Point mutations in an antibody Fv against an actinomycete GTP binding domain protein

The target was an elongation factor Tu GTP binding domain protein from Actinomycetes, possibly a single domain of it.

Target sequence: MNLSAKTGWHTNRLADAMRKALSSWDQRVPTGKLNAFLGQLQSAHPHPLRGGKQARILFATQASTRPPRFVIFATGFLEHGYRRFIERSLREEFGFEGTPLQISVTVREKRRR

Starting Fv: VH: QVQLQESGAEVMKPGASVKISCKATGYTSTSHTAEWVKQRPGHGLEWIGEIYLYFGETYYNEKFKGKATFTADTSSNTAYMQLSSLTSEDSAVYYCARDKRLRMYWGQGTTLTVSS VL: DIELTQSPATLSVTPGDSVSLSCRASQSVSFSLHWYQQKSHESPRLLIKYATTRVSGIPSRFSGSGSGTDFTLSINSVETEDFGMYFCQQDSGLPYTFGGGTKLEIK

The predicted pose of the binder on its target:
Amino acid sequence: MNLSAKTGWHTNRLADAMRKALSSWDQRVPTGKLNAFLGQLQSAHPHPLRGGKQARILFATQASTRPPRFVIFATGFLEHGYRRFIERSLREEFGFEGTPLQISVTVREKRRR
Amino acid sequence: QVQLQESGAEVMKPGASVKISCKATGYTSTSHTAEWVKQRPGHGLEWIGEIYLYFGETYYNEKFKGKATFTADTSSNTAYMQLSSLTSEDSAVYYCARDKRLRMYWGQGTTLTVSS
Amino acid sequence: DIELTQSPATLSVTPGDSVSLSCRASQSVSFSLHWYQQKSHESPRLLIKYATTRVSGIPSRFSGSGSGTDFTLSINSVETEDFGMYFCQQDSGLPYTFGGGTKLEIK
Repeated sequence: MNLSAKTGWHTNRLADAMRKALSSWDQRVPTGKLNAFLGQLQSAHPHPLRGGKQARILFATQASTRPPRFVIFATGFLEHGYRRFIERSLREEFGFEGTPLQISVTVREKRRR
Repeated sequence: QVQLQESGAEVMKPGASVKISCKATGYTSTSHTAEWVKQRPGHGLEWIGEIYLYFGETYYNEKFKGKATFTADTSSNTAYMQLSSLTSEDSAVYYCARDKRLRMYWGQGTTLTVSS
Repeated sequence: DIELTQSPATLSVTPGDSVSLSCRASQSVSFSLHWYQQKSHESPRLLIKYATTRVSGIPSRFSGSGSGTDFTLSINSVETEDFGMYFCQQDSGLPYTFGGGTKLEIK
């Protein structure tokens, strides 16, 4: 076997395979970028008012990959249309084309006073 | 480039069921929803519901619950809508629509005629 | 259901005229209001998404404005290919709904 004699080729193939595997695990949006983007998004395109109240995104994080799942903490229920809007916007901004996305919303009671 | 091809026109008897297909070609992606819309001649457009193809997640307009059933075949990038217990009120043009790359693409429409 | 009321029902104009089509929602849809054109025997064609954003390939004579409950589609200098039906559609609240349409016809 000529594996050692092909150190360059073998090393490049192994390194490529490791990079692909690590790249798959590294398909994550940094939390700071995610929250900056969602802040701008909802400022420009707020959730509709319901009963004089407007649900707002407080914080979000990408919880997993394969498929990407985003957990959004909000002050109220985010309507289906707004969640689809967020999904489309994330896909365009961060390059998740061809990848399904999951959006989970956790309603947080606001800490009043 | 992206095209949505619906199944051809159908003439059906009352009480029958029909399955309308919507196949996307041009790009291979199942990360989007398929929307279904009904249009009767001289009437407006009615949203029937949607399916998220990859997850099989469905949302129906309450008016069409029990009438319409969505399924999908992700391997062929095809969405399906079955209409059951057909009546003359189901005679319409049925559209599928899908959001790909921030554009909305519409099928050509499937004309369904329900007559005795 | 969020009702979308379009006015006028019919708008008769001469090519070169500028027109405005109105869509009013029974409750807020925020920005989630879209404008479609539909010509006879054709599928709907998306013109404006999210109240104001013109879809790629749509002529610049089309523009959208408004938010919340009151929306306007403007066509600056109508061309002969613009005659047909115009629908607004909201995807804010379930079920999604369409307006009844405005027919743009030649005078």

The site centred on a target helix running from His80 to Glu92, which presented the aromatic Tyr82 and Phe85 and the basic Arg84, Arg88 and Arg91. Target loops at His45 to Arg50 and Glu97 to Leu101 flanked it. Numbering is sequential along each chain, without an antibody scheme; binder residues carry VH or VL, and unprefixed residues belong to the target. All structures and binding effects were computed, not measured, and may be mistaken.

1. VH p.Tyr54Lys replaced a CDR-H2 ring that rested against target Pro100. In our computational screen, the mutation was predicted to weaken binding, and the starting design remained the running best. Lysine still reached Pro100, but VH Ser31 lost its contacts with Arg91, Thr99 and Pro100. A flexible, charged chain probably supported this loop less well than a flat ring.

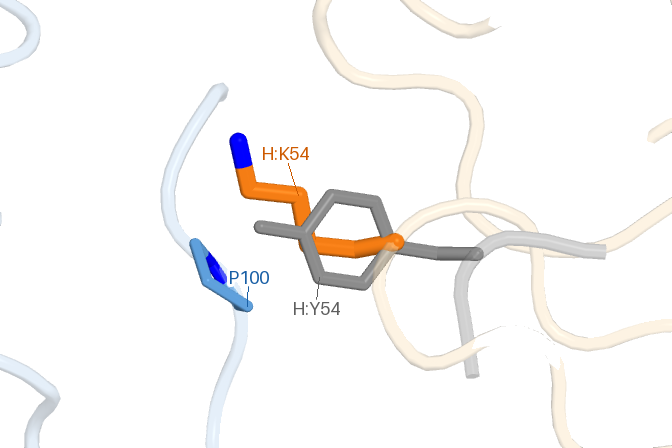
VH p.Tyr54Lys beside target Pro100, with the old side chain gray, the new one orange and the target blue. In every panel, a dashed line is a polar contact in that particular model; the text goes by what most predictions agree on, which may be fewer bonds.

2. VH p.Ser31Asp changed a CDR-H1 serine that touched Thr99 and Pro100 and hydrogen-bonded through its backbone to Arg91. Predicted affinity showed no real departure from the running best, and the mutation was not kept. Aspartate formed a salt bridge with Arg91, and VH Glu35 gained one with Arg84. However, VH Tyr52 lost hydrogen bonds to Arg91 and Leu101, and VH Glu57 lost its bridge to Arg84, so gains and losses may have cancelled.

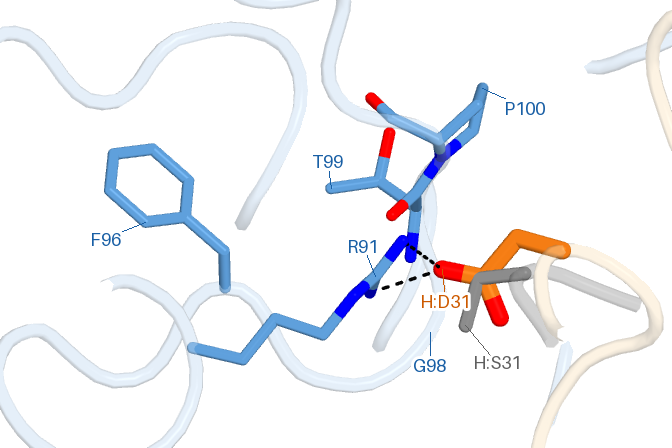
VH p.Ser31Asp near target Arg91, Thr99 and Pro100, with the old binder laid onto the new pose.

3. VL p.Phe31Thr removed a CDR-L1 ring that lay against His45, Tyr82 and Phe85. The mutant's modelled grip was about as tight as before, and phenylalanine stayed. Threonine touched only His45, adding a hydrogen bond to it, while VL Tyr50 lost its bond to Arg88. The new polar contact perhaps offset the lost aromatic packing.

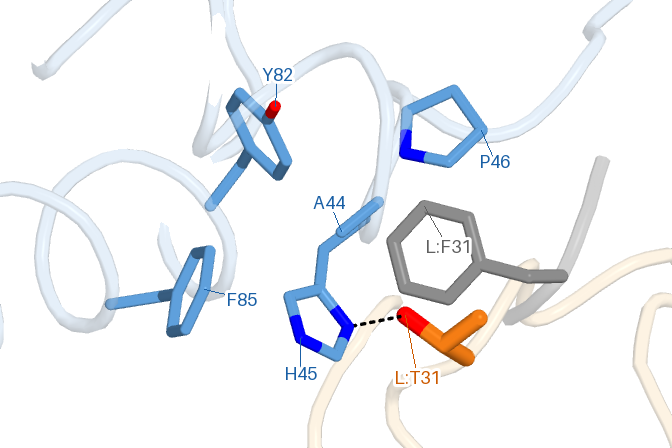
VL p.Phe31Thr with target His45, Tyr82 and Phe85.

4. VL p.Ser28Arg altered a CDR-L1 serine whose backbone hydrogen-bonded to Arg50. In silico, affinity declined sharply relative to the running best, and the mutant was dropped. It could not be placed reliably on the target, so its contacts were unknown. A long side chain may have fitted poorly beside this loop, with repulsion from Arg50 a possible further cost.

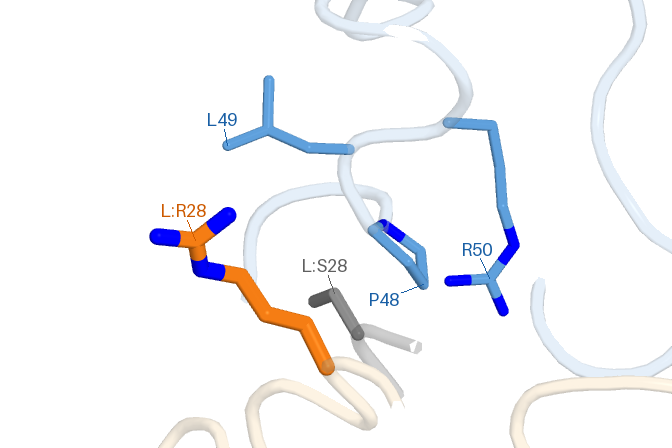
VL p.Ser28Arg with target Pro48, Leu49 and Arg50.

5. VH p.Asp99Leu replaced the CDR-H3 aspartate that lay against Arg88 in a salt bridge. With this mutation, the binder was expected to grip the target far worse, and aspartate was retained. No dependable binding geometry emerged. Leucine is of broadly similar shape but uncharged, which suggested that Arg88 needed the carboxylate.

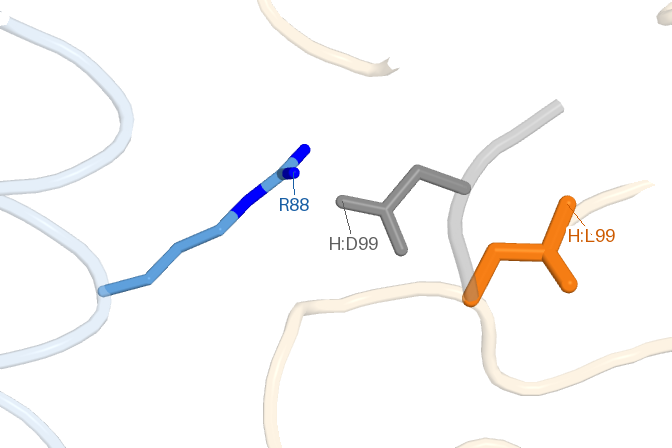
VH p.Asp99Leu with target Arg88.

6. VH p.Thr33Val exchanged a hydroxyl for a methyl group at a CDR-H1 position touching Arg84. Our screen predicted essentially unchanged binding, so the running best stood. Valine still touched Arg84, probably because it has threonine's branched shape. VH Glu35 gained a salt bridge to Arg84, while VH Tyr52 left Glu87 and VH Ser31 lost its bond to Arg91.

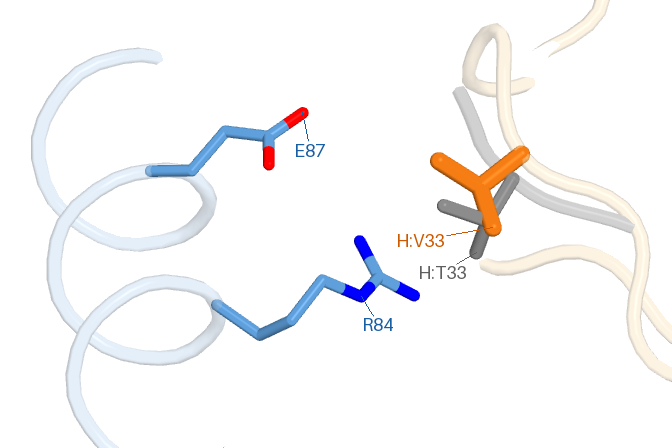
VH p.Thr33Val near target Arg84 and Glu87, with the old binder superposed on the new pose.

7. VL p.Tyr96Phe removed the hydroxyl from a CDR-L3 ring that sat against Gly81. Predicted affinity improved, and this mutant became the running best. Phenylalanine touched Arg84 as well as Gly81, so the less polar ring may have settled more closely against the helix. VH Thr33 gained a hydrogen bond to Arg88, and VH His32 met Pro100 as VH Ser31 lost its contacts. The bridge from VH Glu35 to Arg84 also appeared, though it had done so without net benefit in mutants 2 and 6.

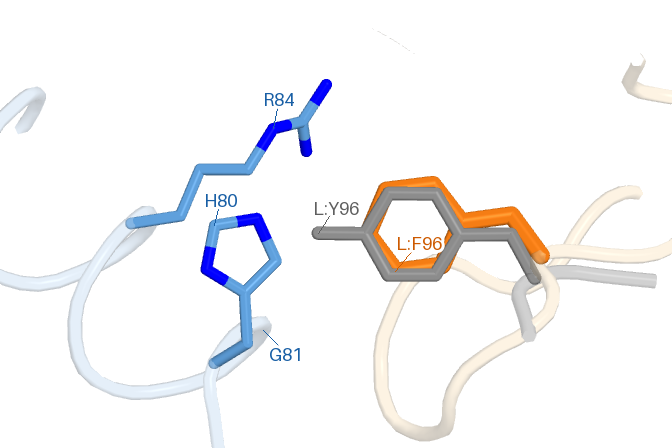
VL p.Tyr96Phe with target His80, Gly81 and Arg84.

8. VH p.Glu50Asn changed a CDR-H2 glutamate that hydrogen-bonded to His80 and formed a salt bridge with Arg84. The mutant's computed grip was far looser than before, and it was discarded. Asparagine only grazed those residues, and VH Thr33 and VH Glu35 lost their bonds to Arg88. The position apparently required glutamate's reach, its charge, or both.

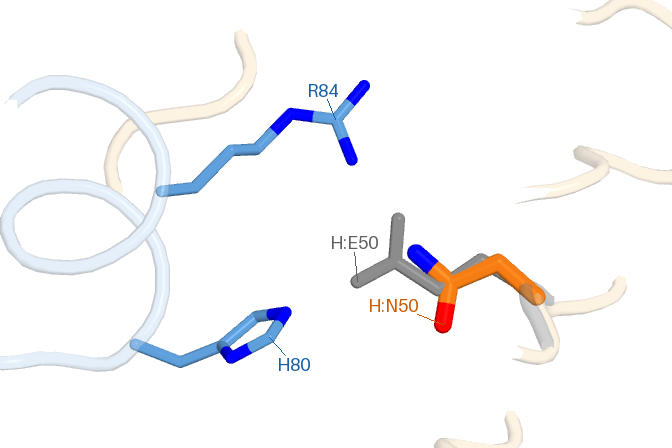
VH p.Glu50Asn with target His80 and Arg84.

9. VL p.Tyr50Lys replaced a CDR-L2 ring that was then in contact with His45 and Phe85. In silico, affinity fell far below that of the running best, so tyrosine stayed. The modelled complex was too uncertain for contacts to be read. Losing aromatic packing while adding positive charge near an arginine-rich helix was a plausible cause.

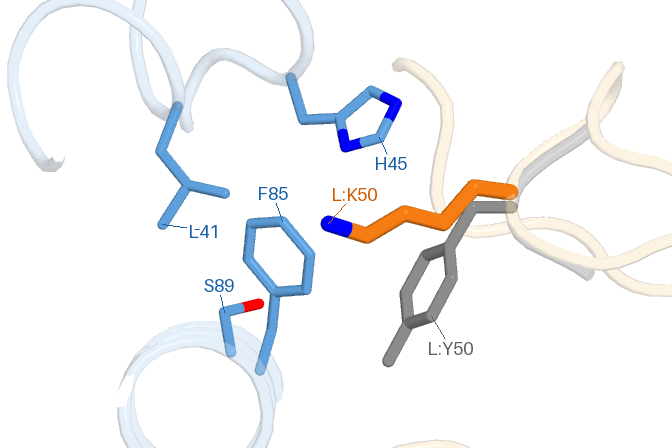
VL p.Tyr50Lys laid onto the earlier design's pose, with target Leu41, His45, Phe85 and Ser89.

10. VH p.Tyr54Ile changed the CDR-H2 tyrosine that by then touched Trp25 as well as Pro100. With isoleucine, the binder was predicted to grip far worse, and the mutation was rejected. The side chain kept Pro100 but lost Trp25; elsewhere, VH Arg101 lost its salt bridge to Glu92 and approached the like-charged Lys20. Together with mutant 1, this suggested a need for the broad aromatic face, which neither a charged nor an aliphatic chain supplied.

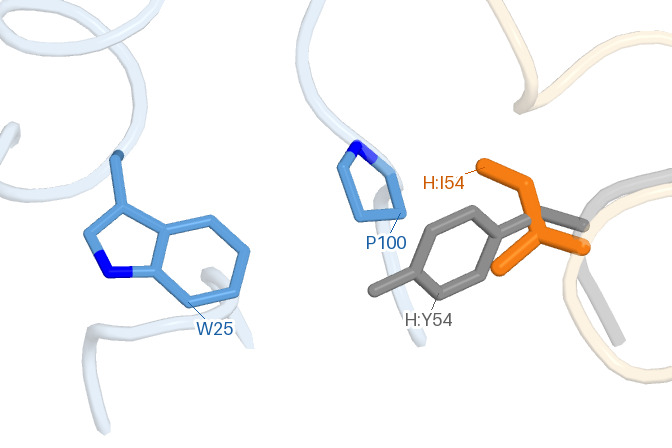
VH p.Tyr54Ile with target Trp25 and Pro100.

11. VH p.Asp99Ser put a small, neutral, polar residue in place of the CDR-H3 aspartate paired with Arg88. In our computational screen, it was predicted to weaken binding greatly, and it was not kept. Serine hydrogen-bonded to Arg88, and VL Phe96 gained contact with His80. Since both leucine and serine fared badly, the negative charge itself seemed to matter.

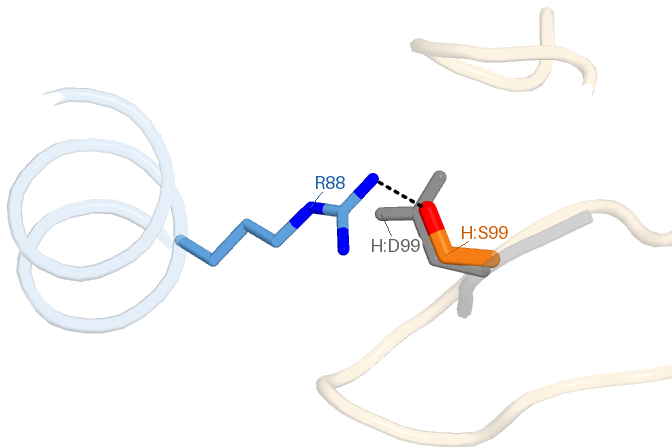
VH p.Asp99Ser with target Arg88.

12. VH p.Glu35Tyr replaced a CDR-H1 glutamate that formed salt bridges with Arg84 and Arg88. The affinity prediction was a decline from the running best, which was retained. Tyrosine hydrogen-bonded to both arginines and leaned on Arg84. Arg88 gained VL Tyr50 and VL Asp91 as partners but lost VH Thr33, and VH Tyr54 left Trp25. Neutral hydrogen bonds probably could not replace a charge shared between the arginines, though the ring's bulk may also have contributed.

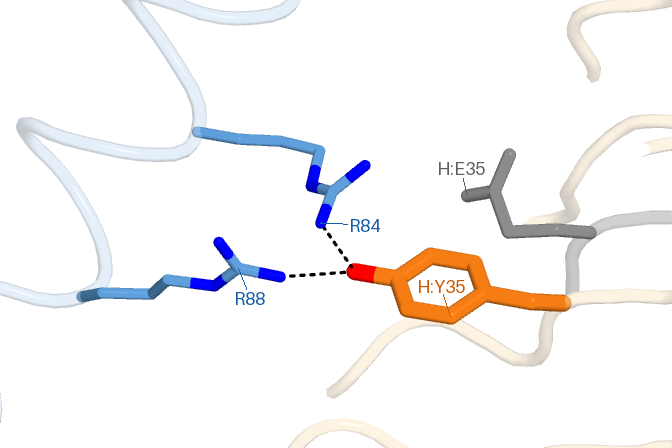
VH p.Glu35Tyr with target Arg84 and Arg88.

13. VL p.Ser28Phe placed a ring at the CDR-L1 position whose backbone bonded to Arg50. The mutant's modelled grip was much looser than before, and serine stayed. The backbone bond survived, so local contacts did not explain the result, although salt bridges from VH Glu35 to Arg88 and VH Arg101 to Glu92 were lost. Taken with mutant 4, this hinted that large side chains here disturbed the overall fit.

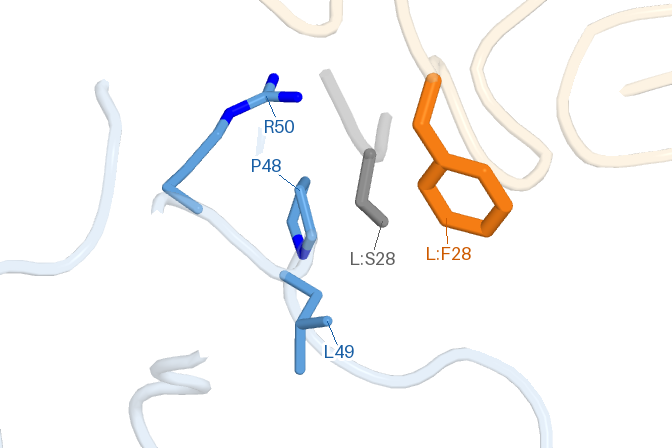
VL p.Ser28Phe with target Pro48, Leu49 and Arg50.

14. VL p.Ser32Leu changed a CDR-L1 serine that had no consistent contact with the target. In silico, affinity improved over the running best, and the mutation was carried forward alongside VL p.Tyr96Phe. Leucine nestled against Tyr82 and Phe85, probably covering hydrophobic surface that serine could not reach. VH Ser29 also gained a hydrogen bond to the Gly98 backbone, and VH Glu50 packed against His80.

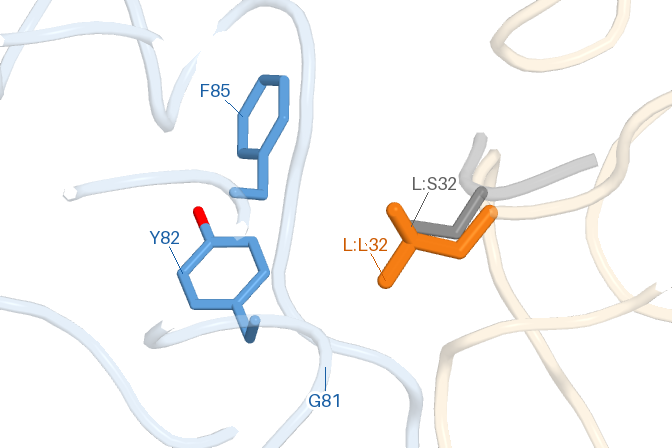
VL p.Ser32Leu with target Gly81, Tyr82 and Phe85.

15. VH p.Arg101Trp replaced a CDR-H3 arginine that lay against Glu92 and Glu97 and formed a salt bridge with Glu92. With tryptophan, the binder was expected to grip worse, and arginine was kept. The ring touched only Glu97, and VL Ser92 lost a hydrogen bond to Glu79. This acidic edge of the site appeared to prefer a positive partner.

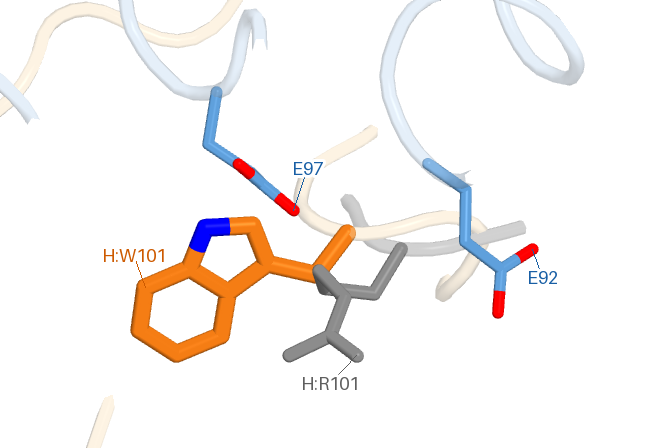
VH p.Arg101Trp with target Glu92 and Glu97.

16. VL p.Leu32Thr shortened the CDR-L1 side chain that rested on Tyr82 and Phe85. Our screen predicted weaker binding, so leucine remained. Like the original serine, threonine made no lasting target contact, and the bonds from VH Ser29 to Gly98 and VL Ser92 to Glu79 disappeared. This supported the inference that the aromatic patch needed a longer, nonpolar side chain.

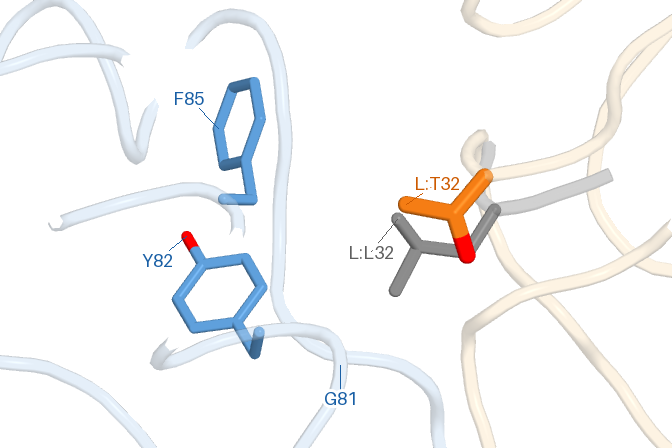
VL p.Leu32Thr with target Gly81, Tyr82 and Phe85.

17. VL p.Ser92Glu changed a CDR-L3 serine that hydrogen-bonded to Arg50 and Glu79 and, backbone to backbone, to Gly81. Predicted affinity declined from the running best, and the mutant was set aside. Glutamate kept the backbone bond and touched Pro48 and Glu79, but lost the other hydrogen bonds. That loss and repulsion from nearby Glu79 were the likely costs.

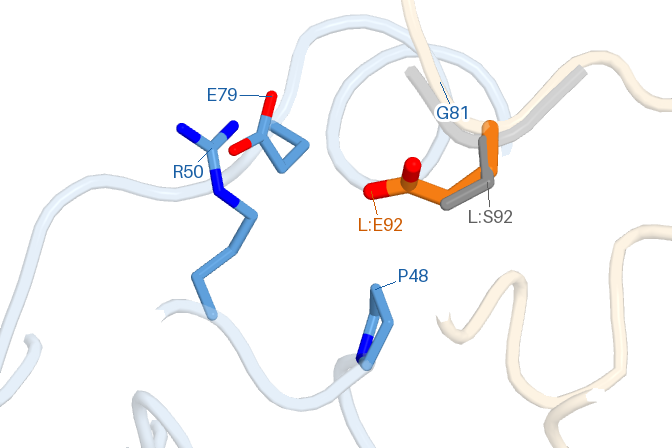
VL p.Ser92Glu with target Pro48, Arg50, Glu79 and Gly81.

The best design overall was mutant 14, carrying VL p.Tyr96Phe and VL p.Ser32Leu. It was predicted to bind far better than the starting Fv, and its interface was modelled with confidence.

Final Fv: VH: QVQLQESGAEVMKPGASVKISCKATGYTSTSHTAEWVKQRPGHGLEWIGEIYLYFGETYYNEKFKGKATFTADTSSNTAYMQLSSLTSEDSAVYYCARDKRLRMYWGQGTTLTVSS VL: DIELTQSPATLSVTPGDSVSLSCRASQSVSFLLHWYQQKSHESPRLLIKYATTRVSGIPSRFSGSGSGTDFTLSINSVETEDFGMYFCQQDSGLPFTFGGGTKLEIK

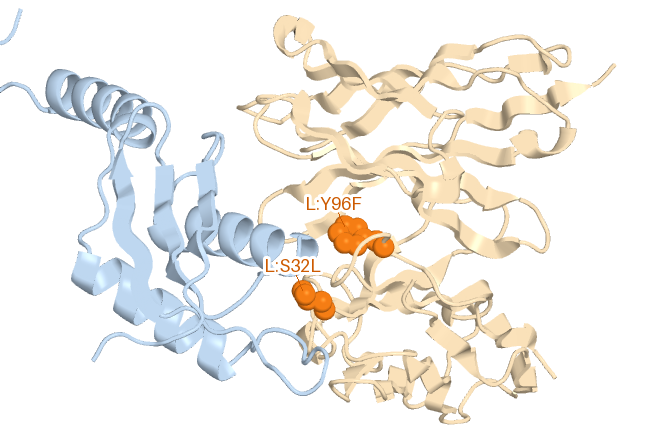
The whole final complex, with the target pale blue, the binder pale orange and the side chains from VL p.Ser32Leu and VL p.Tyr96Phe as orange spheres.

The predictions favored a binder that met the target's Arg84 and Arg88 with acidic side chains. VH Glu50, VH Asp99 and VH Glu35 carried this pairing, joined by the untested VL Asp91, and neutral replacements fell short even when they made hydrogen bonds. Charge preference was local: VH Arg101 suited Glu92, while an added acid brought nothing at VH position 31.

Around that charged centre, the predictions favored nonpolar packing: VL Leu32 on Tyr82 and Phe85, VL Phe96 against the start of the helix, VL Tyr50 on Phe85, and VH Tyr54 on Trp25 and Pro100. In the starting design, VL position 31 tolerated threonine and VH position 33 tolerated valine. The changes they disfavored were removing the paired charges, replacing VH Tyr54 or VL Tyr50 with the nonaromatic residues tried, a short polar residue at VL position 32, bulk at VL Ser28, and an acid at VL Ser92 beside target Glu79.